The target is ParE, a plasmid stabilization system protein from Sphingomonas. The site combines its N-terminal strand with two helical stretches, where hydrophobic side chains lie among several aspartates.

Target sequence: MPRLIWSPAALDDLDAIDAYFLEHDVPASNVFRALDRVAHRLLDYPRLGRALSEPFRVMGVRGTDYILIYRLRDEGVEIVRIRHGREDWLGQVEAEL

The starting binder is a 122-residue nanobody: EVQLVESGGGLVQPGGSLTLSCAASGFSIRYYGMAWYRQAPGKKRELVAGINVLRVTYYMDSVKGRFTISRDNAKNSVYLQMNSLRAEDTAVYYCAATRSFDVTREELYDYWGQGTLVTVSS

Numbering runs sequentially along each chain and follows no antibody scheme. All structures and effects on binding here are computed, and none comes from a laboratory measurement.

The first variant changes binder arginine 30 to lysine in CDR1, with asparagine 52 to serine and tyrosine 58 to proline in CDR2. Arg30 rests on target Leu11 and forms salt bridges with Asp12 and Asp15, Asn52 hydrogen-bonds to target Asp36, and Tyr58 grazes target Asp36 and His40. The variant is predicted to perform far worse than the starting design, which remains the incumbent. No reliable binding mode emerges, and the three effects cannot be separated.

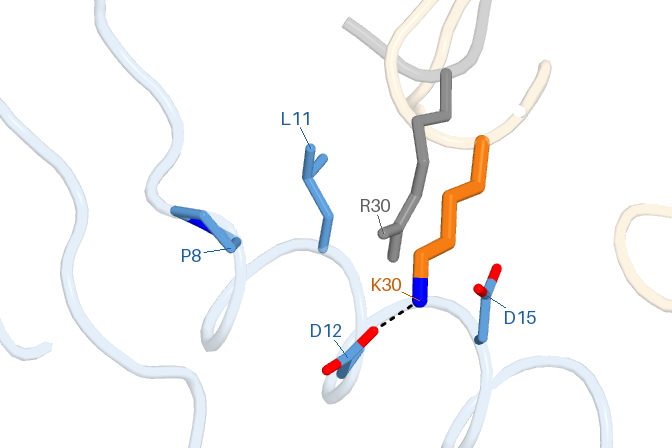
Arginine 30 to lysine near target Leu11, Asp12 and Asp15, with the old side chain gray, the new one orange and target residues blue. In every panel, a dashed line is a polar contact in that particular model; the description keeps to bonds found in a majority of the models.

Next, arginine 30 to isoleucine alone replaces the side chain that meets target Leu11, Asp12 and Asp15. After this edit, the nanobody is expected to bind far more loosely. Its placement is uncertain, plausibly because a short hydrocarbon cannot pair with the aspartates.

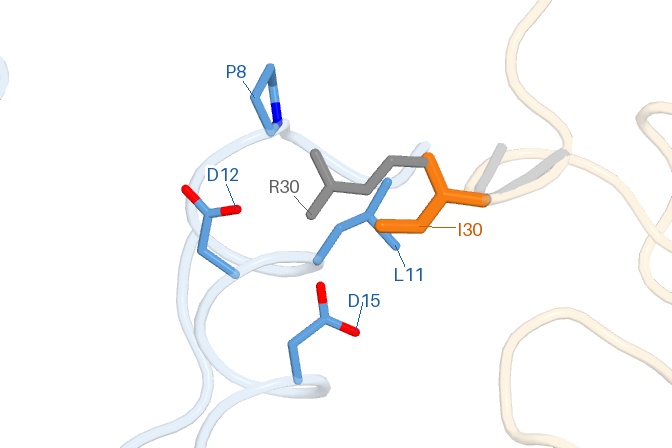
Arginine 30 to isoleucine, overlaid on the earlier pose beside target Leu11, Asp12 and Asp15.

In CDR3, arginine 99 to lysine alters a positive residue lying close to target Arg3. The lysine form performs better in the prediction and becomes the incumbent. Lys99 only brushes Arg3, and binder Arg55 gains a salt bridge to target Asp18. Lysine keeps the charge, but its smaller tip probably eases the repulsion.

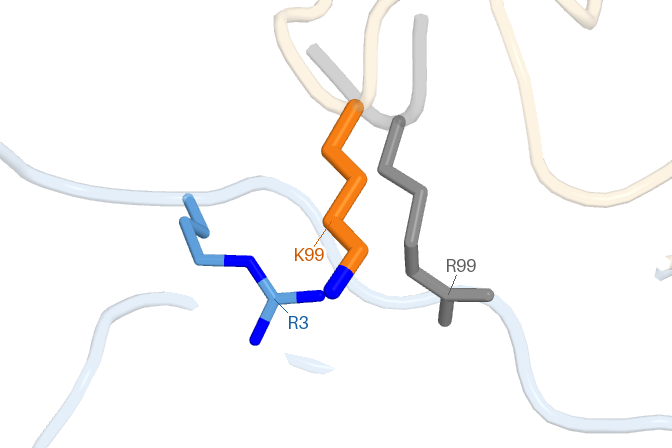
Arginine 99 to lysine beside target Arg3.

Tyrosine 31 to arginine, arginine 55 to glycine and phenylalanine 101 to asparagine span all three binder loops. Tyr31 touches target Leu11, Arg55 meets target Asp15, Asp18 and Phe32, and Phe101 lies against target Leu4, Ala39 and His40. The combination is a large predicted loss for binding. It yields no dependable complex, perhaps because salt bridges and aromatic packing are removed together.

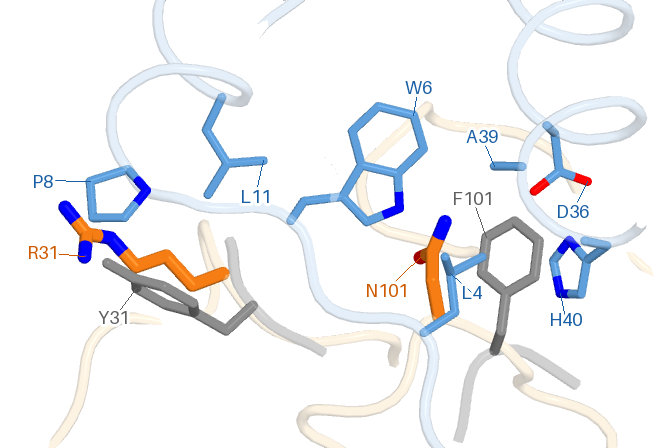
Phenylalanine 101 to asparagine and tyrosine 31 to arginine, with target Leu4, Leu11 and His40.

Another variant combines arginine 30 to lysine, asparagine 52 to glutamine and leucine 108 to glycine. Arg30 now contacts target Leu11 and Asp12, Asn52 bonds to target Asp36, and Leu108 in CDR3 has no lasting partner. The variant is modelled to perform far worse than the incumbent. It finds no clear position, and the altered reach of two polar side chains may contribute.

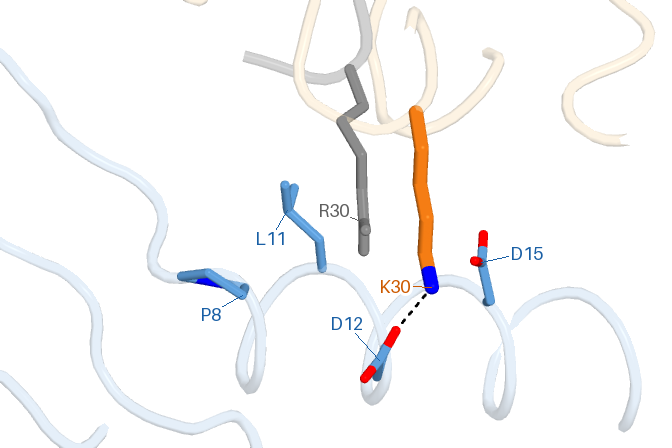
Arginine 30 to lysine among target Pro8, Leu11, Asp12 and Asp15.

Within CDR2, valine 53 to glutamine joins leucine 54 to valine and valine 56 to phenylalanine. Val53 touches target Trp6, Leu54 nestles among target Trp6, Leu14, Phe32, Leu35 and Asp36, and Val56 also leans on Asp36. After these edits, predicted binding is far looser. No trustworthy arrangement appears. Shortening Leu54 could underfill its hydrophobic pocket, though either neighbouring edit may matter too.

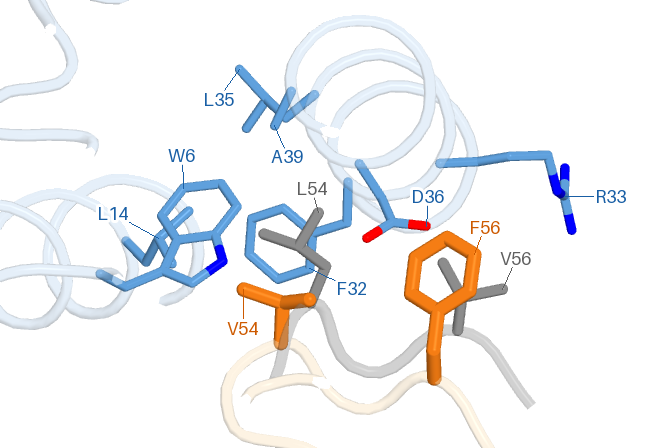
Leucine 54 to valine and valine 56 to phenylalanine, with target Trp6, Phe32 and Asp36.

Phenylalanine 101 to histidine, on its own, swaps the ring that sits against target Leu4, Ala39 and His40. This form is computed to perform far worse than the incumbent. His101 still touches Leu4 and hydrogen-bonds to His40, but leaves Ala39. In this arrangement, the polar bond apparently fails to repay the lost hydrophobic packing.

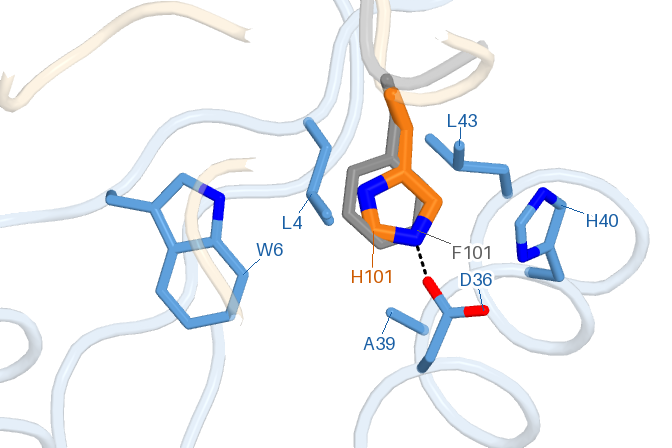
Phenylalanine 101 to histidine near target Leu4, Ala39 and His40.

Valine 53 to tyrosine, leucine 54 to tyrosine and valine 56 to asparagine alter the CDR2 residues covering target Trp6, its adjoining pocket and Asp36. The set is a large modelled loss for binding. The binder's position is unresolved, and two bulky rings may be more than this surface accommodates.

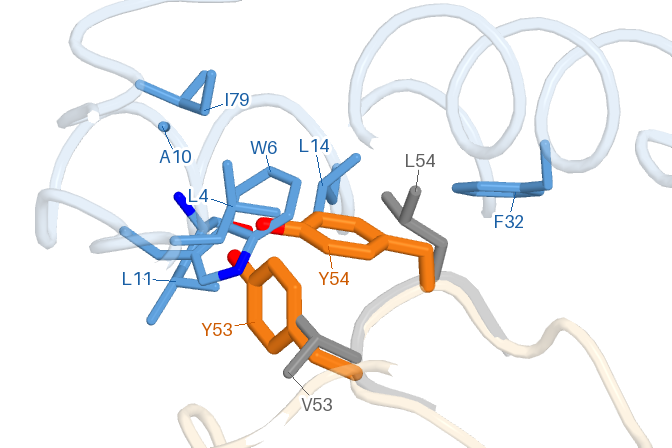
Leucine 54 to tyrosine and valine 53 to tyrosine, overlaid on the earlier pose near target Trp6, Leu14 and Phe32.

The next edits are arginine 30 to glutamine, valine 56 to tryptophan and leucine 108 to proline. Arg30 meets target Leu11 and Asp12, Val56 meets target Asp36, and Leu108 makes no consistent contact. The variant is predicted to fare far worse than the incumbent. With no credible complex to inspect, lost charge, added bulk and a constrained loop are all possible causes.

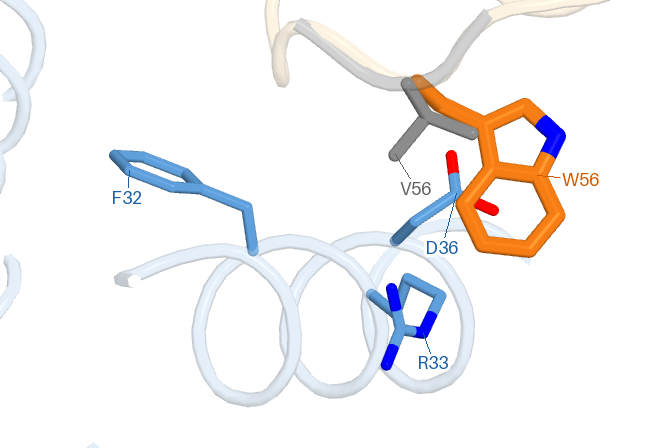
Valine 56 to tryptophan, overlaid on the earlier pose beside target Phe32, Arg33 and Asp36.

Tyrosine 31 to arginine comes with valine 56 to isoleucine and leucine 108 to phenylalanine. Tyr31 lies on target Leu11 and Val56 on target Asp36, while Leu108 has no regular partner. After these edits, the nanobody is expected to bind tighter, and all three carry forward. Arg31 keeps the Leu11 contact, Ile56 extends to target Arg33, Phe108 remains unengaged, and binder Phe101 picks up target Trp6. Extra packing and a positive charge near the acidic helix may both help, but neither is isolated.

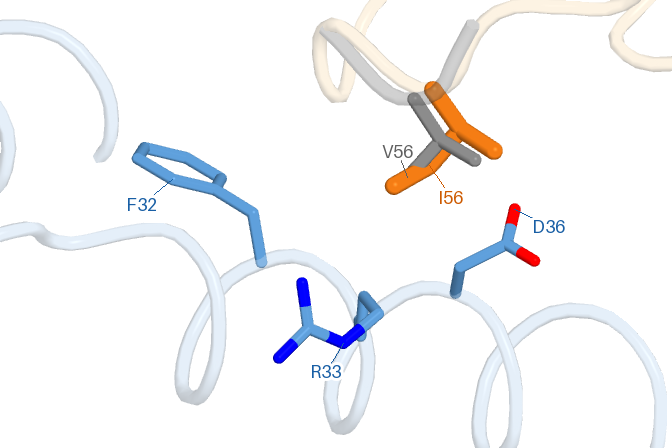
Valine 56 to isoleucine beside target Phe32, Arg33 and Asp36.

Arginine 30 to lysine is now tested alone. Arg30 touches target Leu11, hydrogen-bonds to its backbone and pairs with Asp12 and Asp15. The lysine form performs far worse than the incumbent in the prediction. Lys30 keeps the packing and both salt bridges but loses the backbone bond, and binder Arg55 lets go of target Asp15. Those losses may matter, but new contacts appear elsewhere, so the size of the drop is not well explained.

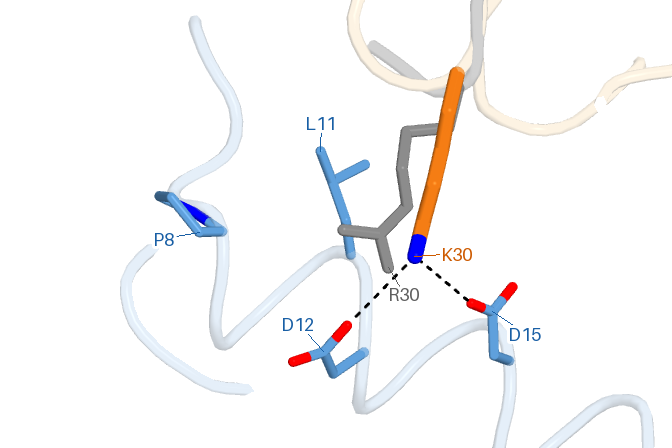
Arginine 30 to lysine with target Leu11, Asp12 and Asp15.

Arginine 30 to lysine then accompanies serine 100 to aspartate and phenylalanine 101 to histidine. Arg30 holds the contacts just described, Ser100 has no stable partner, and Phe101 touches target Leu4, Trp6, Asp36, Ala39, His40 and Leu43. The combination is predicted to be roughly binding-neutral, so the incumbent stays. Lys30 retains only target Asp15, while Asp100 meets target Arg3 and bonds to the Leu4 backbone. His101 pairs backbone to backbone with Leu4 and hydrogen-bonds to Trp6 and Asp36, possibly offsetting losses in CDR1.

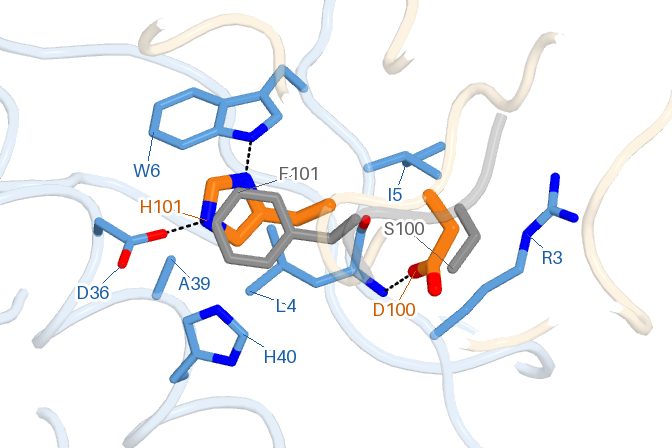
Phenylalanine 101 to histidine and serine 100 to aspartate, with target Arg3, Leu4, Trp6 and Asp36.

A related variant has isoleucine 29 to valine, arginine 30 to lysine and phenylalanine 101 to histidine. Ile29 in CDR1 makes no persistent target contact, Arg30 grips the acidic helix, and Phe101 lies between the strand and the other helix. The variant is modelled to perform better than the incumbent and replaces it. His101 again bonds to target Leu4, Trp6 and Asp36. Lys30 holds only target Asp15, but binder Arg31 now pairs with Asp12 and Asp15 and bonds to the backbone of target Pro8. Val29 stays out of contact. Two edits that hurt singly seem to be accommodated here, perhaps because Arg31 assumes much of Arg30's role.

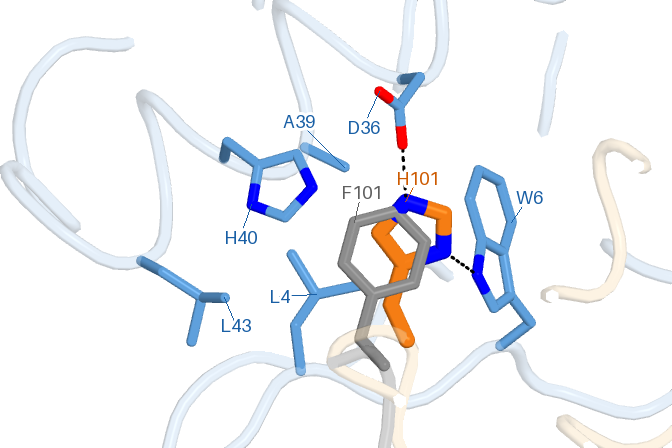
Phenylalanine 101 to histidine among target Leu4, Trp6, Asp36 and His40.

Tyrosine 58 to lysine, histidine 101 to glycine and phenylalanine 108 to aspartate follow. In the incumbent, Tyr58 hydrogen-bonds to target His40, His101 links strand and helix, and Phe108 rests on target Met1 and Arg3. After these edits, the nanobody is expected to bind more loosely. Lys58 has no steady partner, Gly101 keeps only the backbone bond to target Leu4, and Asp108 forms a salt bridge with Arg3. That bridge seemingly cannot replace the missing ring contacts.

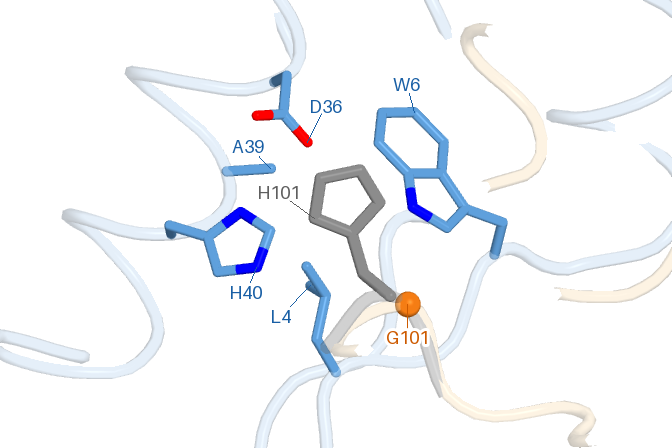
Histidine 101 to glycine near target Leu4, Trp6 and Asp36.

Arginine 31 to tryptophan is combined with valine 53 to tyrosine and, in CDR3, arginine 105 to asparagine. Arg31 engages target Pro8, Leu11, Asp12 and Asp15, Val53 touches target Trp6 and Leu11, and Arg105 meets target Met1. This form is computed to perform far worse than the incumbent. No convincing complex forms, possibly owing to lost salt bridges and crowding around Leu11.

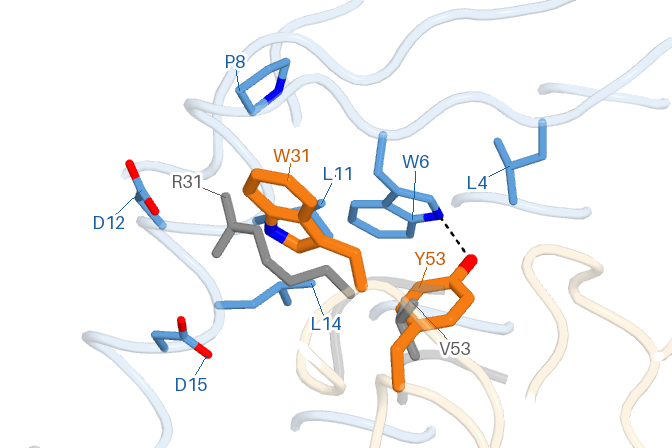
Arginine 31 to tryptophan and valine 53 to tyrosine, with target Trp6, Leu11, Asp12 and Asp15.

Lysine 30 to arginine comes with arginine 55 to glycine and histidine 101 to glutamine. Lys30 pairs with target Asp15, Arg55 meets target Asp18 and Phe32, and His101 touches target Ala39 and His40 besides making its hydrogen bonds. The set is a predicted loss for binding. Arg30 reaches Asp15 and Asp18, but Gly55 loses its contacts. Gln101 preserves the hydrogen bonds while leaving Ala39 and His40, and binder Tyr58 loses its bond to His40. Reduced packing is a plausible cause.

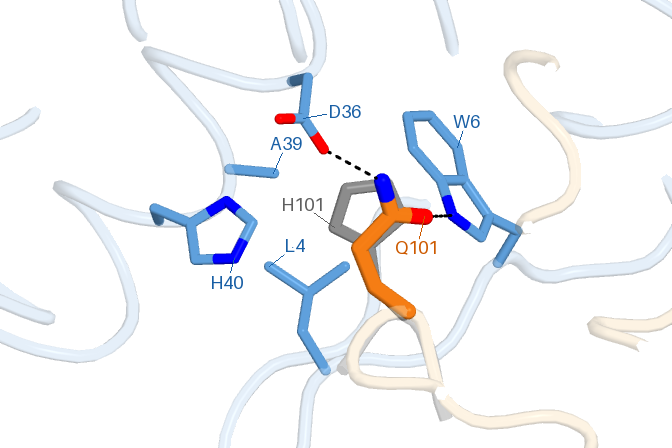
Histidine 101 to glutamine with target Trp6, Asp36, Ala39 and His40.

The best design overall is the incumbent carrying Val29, Lys30, Arg31, Ile56, Lys99, His101 and Phe108, and it is predicted to perform far better than the start.

Final sequence: EVQLVESGGGLVQPGGSLTLSCAASGFSVKRYGMAWYRQAPGKKRELVAGINVLRITYYMDSVKGRFTISRDNAKNSVYLQMNSLRAEDTAVYYCAATKSHDVTREEFYDYWGQGTLVTVSS

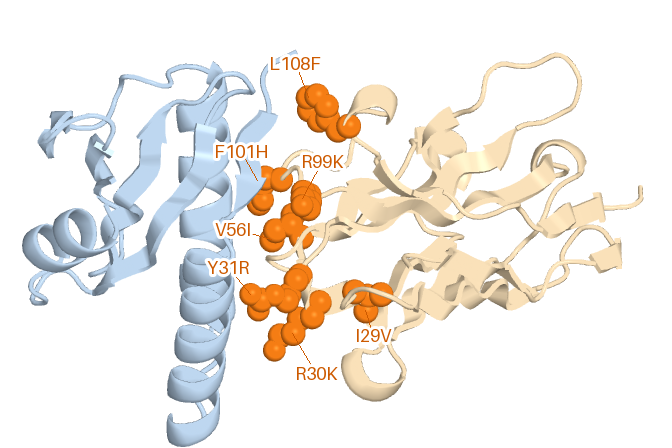
The whole final complex, with the target pale blue, the binder pale orange and side chains that differ from the start as orange spheres.

For this target, the predictions favor positive side chains at binder positions 30, 31 and 55, facing target Asp12, Asp15 and Asp18. They favor moderately sized aliphatic residues in CDR2, with Val53 on target Trp6 and Leu11, Leu54 in the hydrophobic pocket, and Ile56 against target Arg33 and Asp36. Binder Asn52 and Tyr58 add hydrogen bonds to target Asp36 and His40. Position 101 does best with a ring between strand and helix, either phenylalanine or a histidine placed to bond with target Trp6 and Asp36. At position 99, near target Arg3, lysine is preferred to arginine.

The predictions disfavor variants with an uncharged residue at 30, bulky aromatics at 53, 54 or 56, or glycine at 55 or 101, although most of that evidence comes from combined edits. Even conservative edits depend on their neighbours: Lys30 and His101 each cost heavily when introduced alone, yet both belong to the best predicted design.